# Editing a nanobody against a RelE/ParE family toxin

The surface covered by the starting nanobody was a stretch of largely hydrophobic β-strands, bordered by helices, a loop and several charged side chains. It belonged to a type II toxin-antitoxin system RelE/ParE family toxin from a Planctomycetota bacterium.

Target sequence: MYKVGVAQQAEKFIRKQDKRVQRQIINKIRGLSENPRPQVCKKLQGYKELYRIPSGNYRIVYTIAEKKLLVFVVRTAHRKDIYKRLDR

Starting nanobody: QVQLVETGGGLVQAGGSLRLSCVASGGTGSIIDTGWFRQAPGKERDFVAGITSFLGDTYYQDSVKGRFTISRDNAKNTVYLQMNSLKPEDTAVYYCKAEVFDLGRRPRVYDVWGRGTLVTVSS

Backbone model:
């Protein structure tokens, strides 16, 4: 199983959502510990090892540190906002 | 680089309590886990307690279960170790350790240690 970490900004975003959305997103993130590359994931092109999974109208962007068995969620946002500043 | 500073150590009589604080600051990385370790004179550094950043799962060395409690305040970037029912064998320098993730061209994970805070438990 993979350890899961979540960036503070992503965690803060999740806490702002209503409880149903919070549970939905948290359950998706938990699932990454058992399978860091679910069938619905997409690898984001670029100079970073980033993946994305959906959670309703939200998106969860994460990376995988394979040698450390770590999944790290770098961003959670509404699908319209998810790509802001990812290239930095 | 992320920096850690421990506070709260001191001298206390057996049966007493202390609360240690580990404040994280600086750097571009994100903390994944934070833990407390301790080193008694002439001994190796031993794990005491840890807490994950996401769900706040906690884990403890058997010798401190029920006496010590690790907790976290994300708003203050601080992890606490509440130490109750202290025994002379708890005497040690207590160190905070964080496992830190830094996103770059490739993901990188590294450890950072605080300077330590001395806890002395007199009989």
């Amino acid at each position: 199983m993979y350890k899961v970490g979540v960036a503070q900004q992503a965690e803060k975003f999740i806490r702002k959502q209503d409880k149903r959305v919070q549970r939905q997103i948290i359950n998706k993130i938990r699932g990454l510990s058992e399978n860091p590359r679910p069938q619905v994931c997409k690898k984001l092109q670029g100079y970073k090892e980033l993946y994305r999974i959906p959670s309703g109208n939200y998106r969860i962007v994460y990376t995988i540190a394979e040698k450390k068995l770590l999944v790290f969620v770098v961003r959670t946002a509404h699908r319209k906002d998810i790509y802001k500043r990812l290239d930095r | 680089q992320v920096q850690l500073v421990e506070t709260g150590g001191g001298l206390v009589q057996a049966g007493g309590s202390l609360r240690l604080s580990c404040v994280a600051s600086g750097g571009t990385g994100s903390i994944i886990d934070t833990g407390w370790f301790r080193q008694a004179p002439g001994k190796e550094r031993d794990f005491v307690a840890g807490i994950t950043s996401f769900l706040g799962d906690t884990y403890y060395q058997d010798s401190v279960k029920g006496r010590f409690t690790i907790s976290r305040d994300n708003a203050k970037n601080t992890v606490y170790l509440q130490m109750n029912s202290l025994k002379p064998e708890d005497t040690a320098v207590y160190y905070c350790k964080a496992e830190v993730f830094d996103l770059g061209r490739r993901p990188r994970v590294y450890d950072v240690w605080g300077r330590g805070t001395l806890v002395t438990v007199s009989s």

Every structure here, and every gain, loss or lack of effect, was a computational estimate rather than a measurement. A script chose the edits and applied them to the working design, the best design up to that point. Numbering runs sequentially along each chain and follows no antibody scheme.

## Mutant 1: p.Ser30Pro + p.Pro107Ala

Binder Ser30, in CDR1, rested on target Phe72, and Pro107, in CDR3, on target Glu49. Interaction was predicted to be disfavoured in this mutant, which was set aside. No reliable pose emerged, so contacts could not explain the loss.

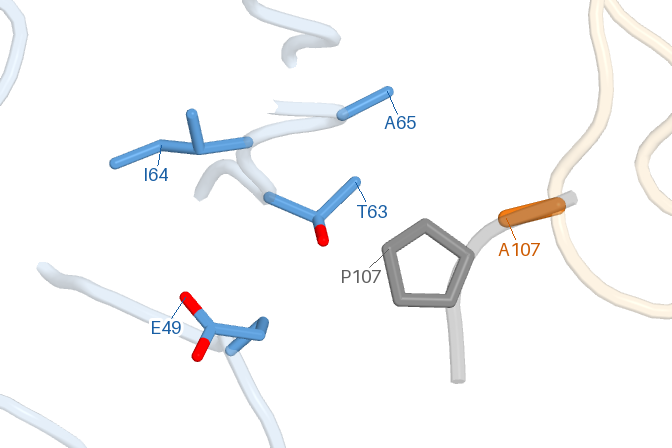
Close-up of p.Pro107Ala, with the old side chain gray, the new one orange, and target Glu49, Thr63, Ile64 and Ala65 blue. Here and below, any dashes link polar atoms that lie close in one sampled model; the text counts only contacts that most of the models share.

## Mutant 2: p.Asp102Arg + p.Pro107Lys

In CDR3, Asp102 had no stable partner, while Pro107 lay against target Glu49. The change helped predicted binding, and this became the working design. Lys107 formed a salt bridge with Glu49 and hydrogen-bonded to target Thr63 and the Ile64 backbone. Arg102 stayed unengaged, which made the lysine's reach and charge a plausible explanation, though neither edit was tested alone.

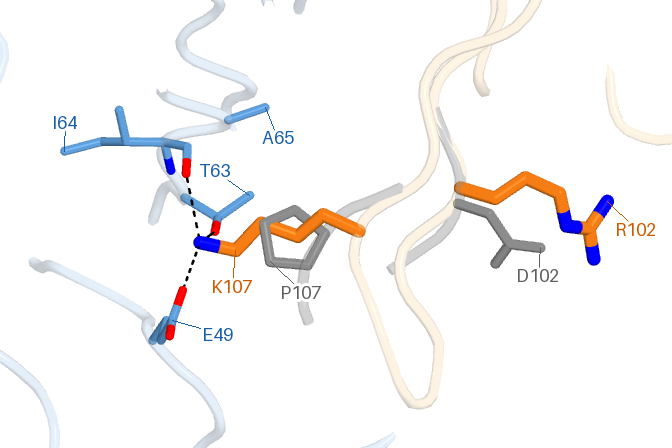
The edits p.Asp102Arg + p.Pro107Lys, with target Glu49, Thr63, Ile64 and Ala65.

## Mutant 3: p.Asp33Val

Asp33, in CDR1, formed a salt bridge with target Lys3. With valine in place, computed binding rose sharply, and the edit was carried forward.

Val33 only grazed target Lys3 and Leu70, but the whole binder shifted. In CDR2, Thr52 met target Val4, Ser53 hydrogen-bonded to the target's Val6 backbone, and Phe54 gained target Glu11 while leaving Ile29. Binder Ile32 and Glu99 both let go of Lys3. Releasing the charge pairs around that lysine may have allowed CDR2 to settle better against the target strand.

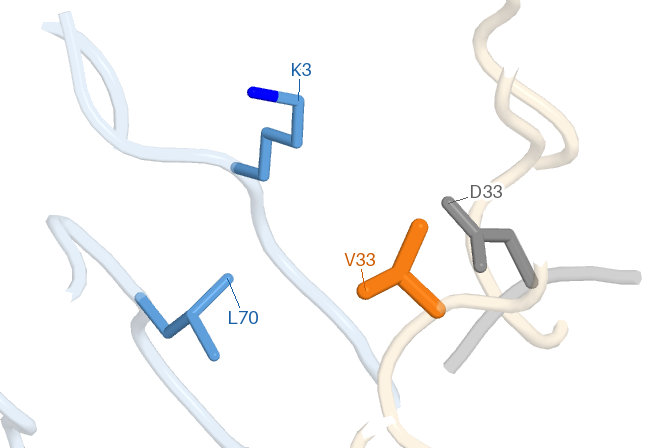
The p.Asp33Val edit, with target Lys3 and Leu70.

## Mutant 4: p.Ile32Trp + p.Tyr59Gln

Ile32, in CDR1, sat on target Leu70 and Phe72, and Tyr59, in CDR2, leaned on target Lys3. The model indicated greatly impaired binding, and both edits were dropped. Trp32 added Lys3 to its partners, but Gln59 made no lasting contact, and binder Thr52 and Leu55 lost packing. Crowding by tryptophan, removal of the tyrosine ring, or both could have been responsible.

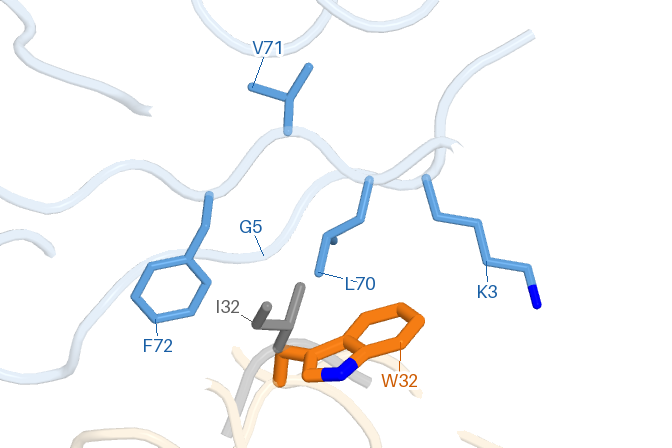
The p.Ile32Trp edit, with target Lys3, Gly5, Leu70, Val71 and Phe72.

## Mutant 5: p.Ser53Gly

Ser53 linked CDR2 to the backbone of target Val6 through a hydrogen bond. The computed verdict was strongly detrimental, so serine stayed. The bond vanished, and binder Leu55 came off target Ile26. Glycine, flexible and lacking a hydroxyl, probably both unmoored and loosened the loop.

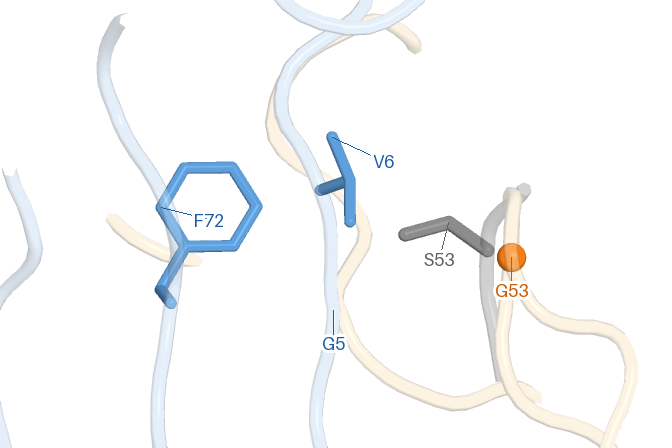
The p.Ser53Gly edit, with target Gly5, Val6 and Phe72.

## Mutant 6: p.Gly29Asp + p.Ser53Gly

Gly29, in CDR1, shared a backbone-to-backbone hydrogen bond with target Gln8, while Ser53 held target Val6. After these edits the binder was expected to bind far more loosely, and neither was kept. Asp29 still touched Gln8, but both hydrogen bonds were gone. Binder Leu55 traded target Ile26 for a backbone bond to Arg30. Since Gly53 was damaging alone, the aspartate's share remained unclear.

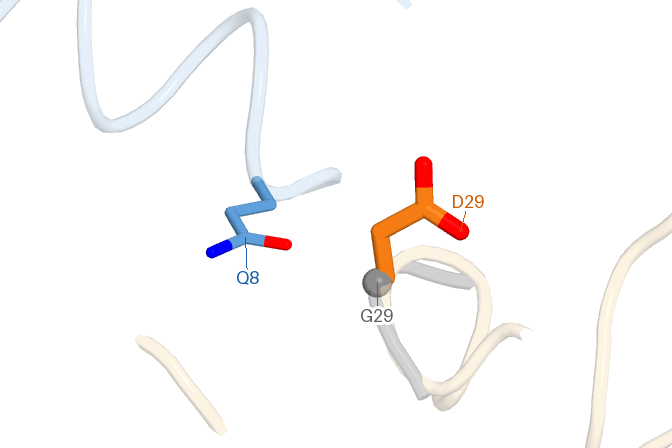
The p.Gly29Asp edit, with target Gln8.

## Mutant 7: p.Ser53Gly + p.Glu99Asp

Ser53 bonded to target Val6, and Glu99, in CDR3, paired with target Lys68 and touched Leu70. Modelled interaction was heavily disfavoured, and the working design stood. Asp99 preserved both contacts, whereas the CDR2 losses of mutant 5 recurred, again implicating the glycine.

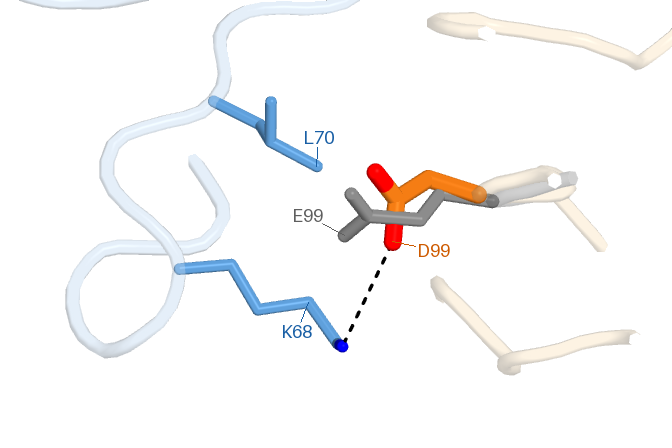
The p.Glu99Asp edit, with target Lys68 and Leu70.

## Mutant 8: p.Phe54Leu + p.Phe101Ile

Phe54, in CDR2, nestled among target Val6, Glu11, Ile14, Arg15 and Ile26. Phe101, in CDR3, covered target Thr63, Phe72 and Val74. The change badly hurt predicted binding and was discarded. Leu54 reached only Val6 and Glu11, and Ile101 only Phe72. Both replacements were hydrophobic, suggesting that at least one site also needed the breadth of a ring.

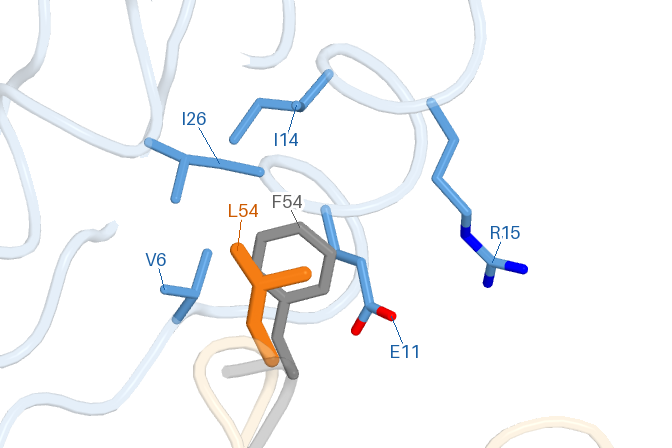
The p.Phe54Leu edit, with target Val6, Glu11, Ile14, Arg15 and Ile26.

## Mutant 9: p.Tyr59Leu + p.Asp111Glu

Tyr59 lay against target Lys3, and Asp111, in CDR3, formed a salt bridge with target Lys68. With these edits in place, predicted binding fell, so neither was retained. Leu59 and Glu111 kept the same partners, leaving the decline unexplained by contacts.

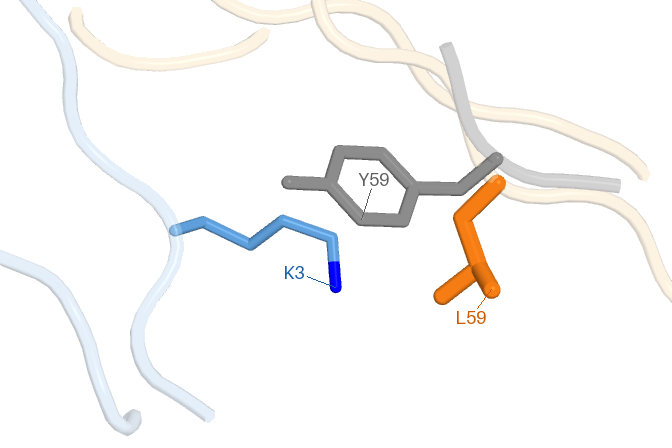
The p.Tyr59Leu edit, with target Lys3.

## Mutant 10: p.Glu99Asp

Glu99, which engaged target Lys68 and Leu70, was now shortened on its own. The model returned essentially unaltered binding, and the working design kept glutamate. Asp99 maintained both the salt bridge and the packing, so either acid seemed adequate. This supported attributing mutant 7's loss to Gly53.

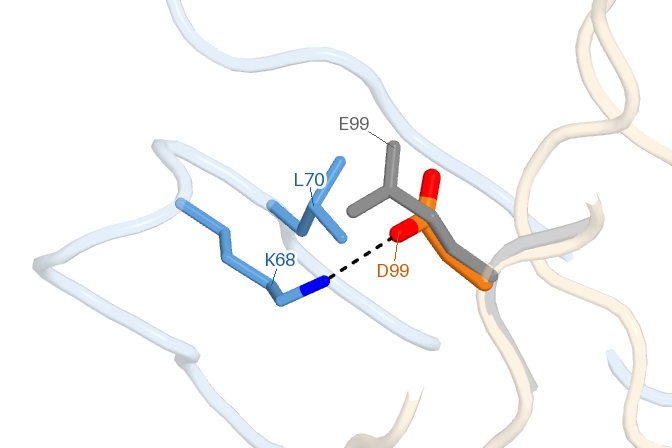
The p.Glu99Asp edit, with target Lys68 and Leu70.

## Mutant 11: p.Leu55Tyr

Leu55, in CDR2, touched target Val4, Ile26 and Arg30. The prediction judged tyrosine highly detrimental, and it was rejected. Tyr55 added target Ile29 and hydrogen bonds to the Ile26 and Arg30 backbones, but the pose moved, parting binder Gly29, Thr52 and Ser53 from their partners. The larger side chain apparently gained local contacts at the expense of the overall fit.

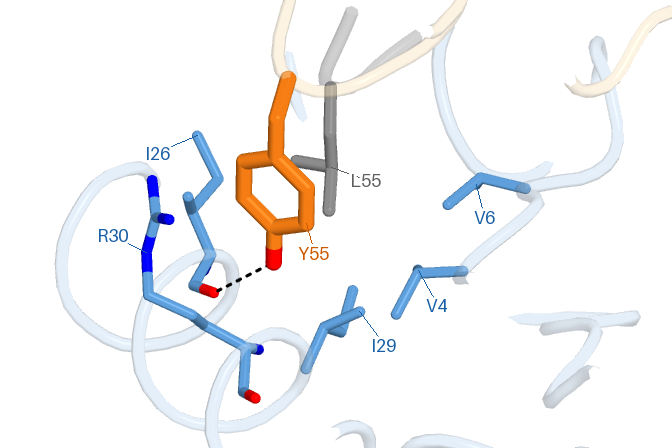
The p.Leu55Tyr edit, with target Val4, Val6, Ile26, Ile29 and Arg30.

## Mutant 12: p.Asp111Trp

Asp111 offered its negative charge to target Lys68. After this edit, a much looser complex was predicted, and aspartate stayed. Trp111 found no steady partner, and the binder shifted, losing the Gly29, Thr52 and Ser53 contacts and bringing its framework Arg72 near the like-charged target Arg15. The missing salt bridge, the added bulk, or both may have unseated it.

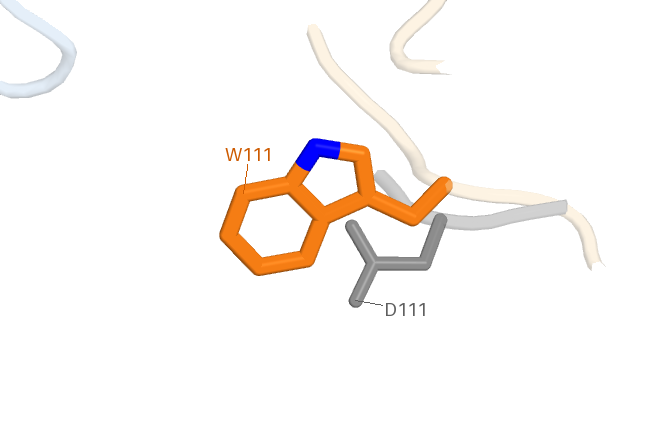
The p.Asp111Trp edit, with the old binder overlaid on the new pose and no target residue near enough to draw.

## Mutant 13: p.Ile32Phe

Ile32 occupied the hydrophobic patch formed by target Leu70 and Phe72. Interaction was computed to be disfavoured with phenylalanine, which was not adopted. The ring kept both partners and reached target Gly5, but binder Leu55 lost target Ile26, as it had in mutant 4. Extra bulk here may have disturbed the seating of CDR2.

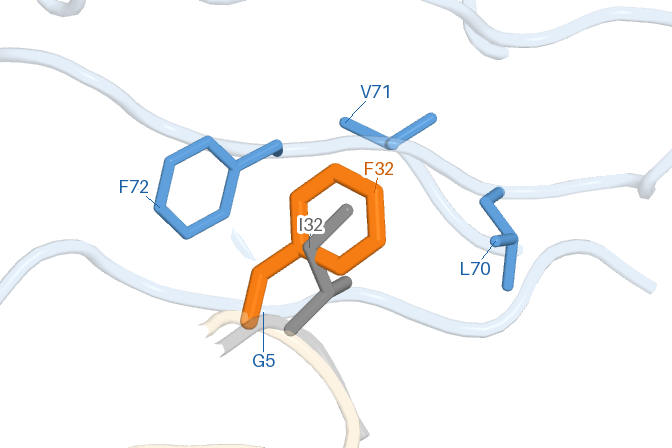
The p.Ile32Phe edit, with target Gly5, Leu70, Val71 and Phe72.

## Mutant 14: p.Thr52Ile + p.Phe54Tyr

Thr52 rested on target Val4, and Phe54 filled the site between target Val6 and the neighbouring helices. The change severely hurt modelled binding and was dropped. Ile52 touched target Lys3 instead, while Tyr54 lost target Ile14, Arg15 and Ile26. A hydroxyl may have fitted poorly in that partly hydrophobic site, although Ile52 could also have contributed.

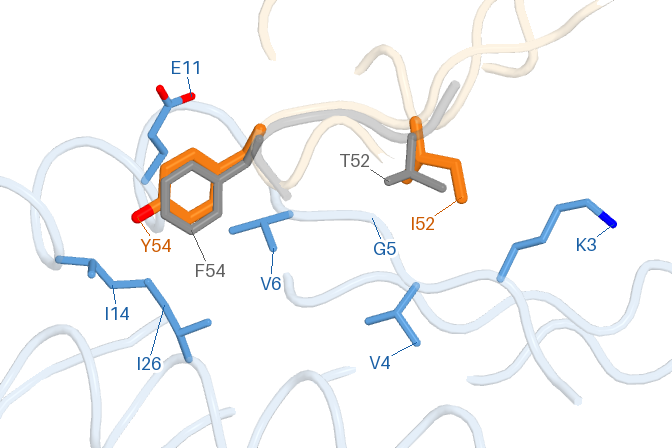
The edits p.Thr52Ile + p.Phe54Tyr, with target Lys3, Val4, Gly5, Val6, Glu11, Ile14 and Ile26.

## Mutant 15: p.Arg108Gln

Arg108, in CDR3, merely brushed target Lys48. With glutamine in place, predicted binding stayed about level, and the working design was unchanged. Gln108 hydrogen-bonded to the Lys48 backbone and target Thr63. Such bonds may have done little more than replace bonds to water.

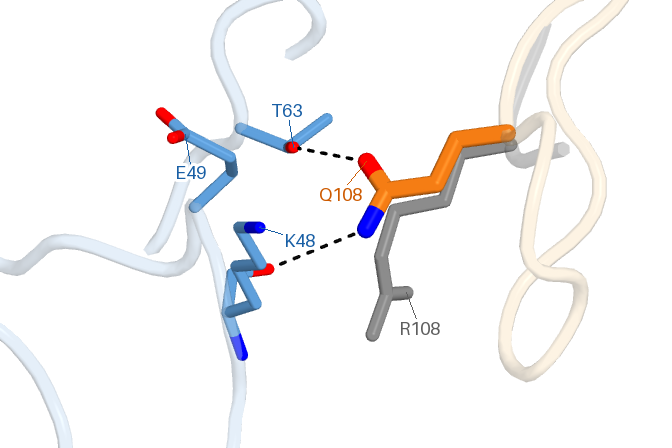
The p.Arg108Gln edit, with target Lys48, Glu49 and Thr63.

## Mutant 16: p.Ile32Val + p.Glu99Asp

Ile32 contacted target Leu70 and Phe72, and Glu99 target Lys68 and Leu70. The model showed binding much as before, and the edits were not taken up. Both shorter residues kept their partners. Position 32 thus seemed to tolerate trimming better than enlargement.

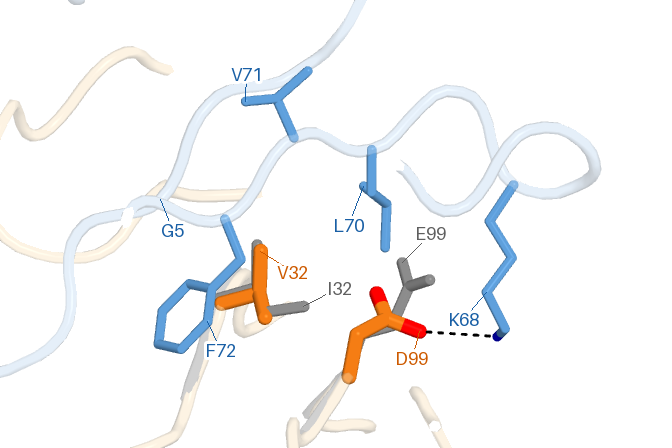
The edits p.Ile32Val + p.Glu99Asp, with target Gly5, Lys68, Leu70, Val71 and Phe72.

## Mutant 17: p.Ser30Leu + p.Arg108Tyr

Ser30 and Arg108 made only glancing contact with target Phe72 and Lys48, respectively. The computed verdict was beneficial, and this became the working design. Leu30 settled onto Phe72. Tyr108 bonded to the Lys48 backbone and lay against target Glu49 and Leu50, while binder Leu103 gained target Tyr47. Glutamine had made that backbone bond without benefit, so added packing was the likelier cause, though it could not be assigned to either edit.

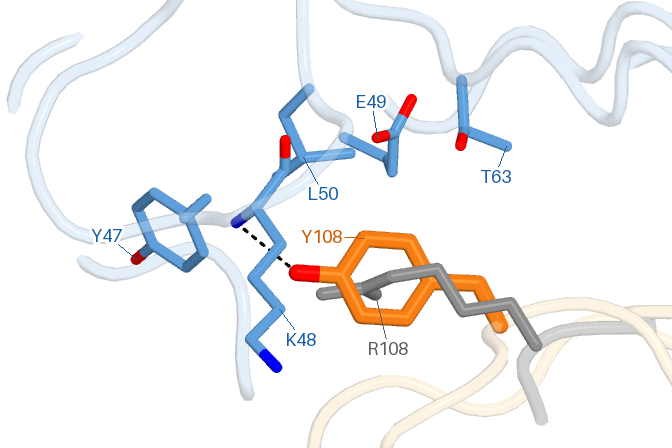
The p.Arg108Tyr edit, with target Tyr47, Lys48, Glu49, Leu50 and Thr63.

## Mutant 18: p.Gly29Leu + p.Tyr108Asp

Gly29 held the backbone of target Gln8, and Tyr108 lined the target loop from Lys48 to Leu50. After these edits, far weaker binding was expected, and both were discarded. Leu29 touched Gln8 without the hydrogen bond, Asp108 disengaged, and binder Leu30 and Leu103 lost their new packing. A side chain at 29 may have distorted CDR1, and an acid probably suited the neighbourhood of target Glu49 poorly.

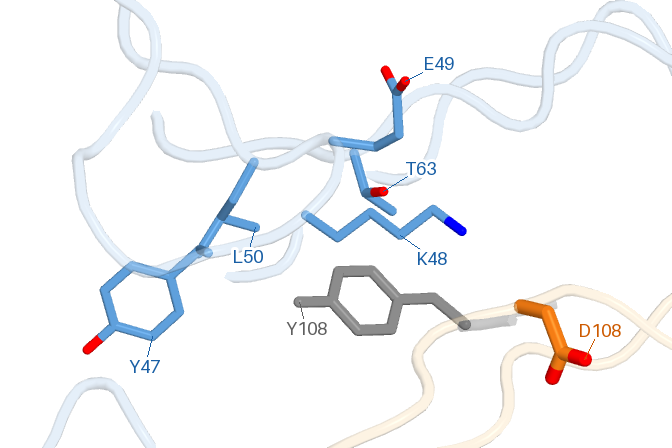
The p.Tyr108Asp edit, with target Tyr47, Lys48, Glu49, Leu50 and Thr63.

## Mutant 19: p.Gly29Trp + p.Leu30Ile

Gly29 and Leu30 tied CDR1 to target Gln8 and Phe72. The mutant was predicted to be strongly disfavoured, leaving the working design intact. Neither new residue held a contact, and binder Thr52 left target Val4. Every replacement of Gly29 had lost its backbone bond, hinting that the loop needed glycine's small size or flexibility, although none was tested alone.

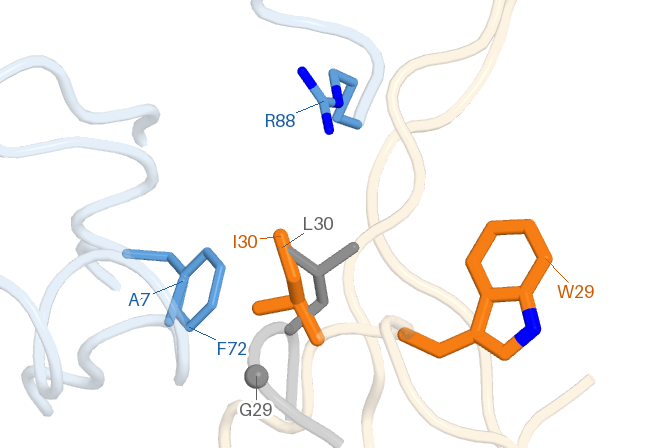
The edits p.Gly29Trp + p.Leu30Ile, with target Ala7, Phe72 and Arg88 and the old binder overlaid on the new pose.

## What the target wanted from a binder

The best design was mutant 17, carrying p.Ser30Leu + p.Asp33Val + p.Asp102Arg + p.Pro107Lys + p.Arg108Tyr. It was predicted to bind far better than the starting nanobody, with a confidently modelled interface.

Final sequence: QVQLVETGGGLVQAGGSLRLSCVASGGTGLIIVTGWFRQAPGKERDFVAGITSFLGDTYYQDSVKGRFTISRDNAKNTVYLQMNSLKPEDTAVYYCKAEVFRLGRRKYVYDVWGRGTLVTVSS

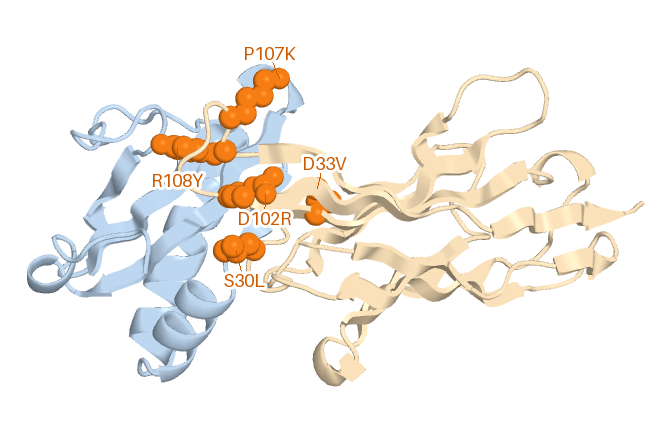
The whole final complex, with the target pale blue, the binder pale orange and the side chains that differ from the start as orange spheres.

In CDR1, the predictions favoured glycine at 29 beside target Gln8, and aliphatic side chains at 30, 32 and 33 over target Leu70 and Phe72. In CDR2, they favoured Thr52 and Ser53 along the strand bearing target Val4 and Val6, phenylalanine at 54 and leucine at 55 against the helices, and Tyr59 on target Lys3.

In CDR3, they favoured acids at 99 and 111 facing target Lys68, phenylalanine at 101 across the strands, and tyrosine at 108 along the target loop. Arg102 and Lys107 arrived with a gain but held no steady contact in the final complex, so their role was less certain.

The predictions argued against aromatic bulk at binder positions 32, 55 and 111 and against glycine at 53. From paired edits only, they also discouraged replacing Gly29, Phe54, Tyr59 or Phe101, or placing an acid at 108. Extra local contacts appeared to count for less than preserving the pose in which CDR1 and CDR2 hydrogen-bonded to the target's backbone.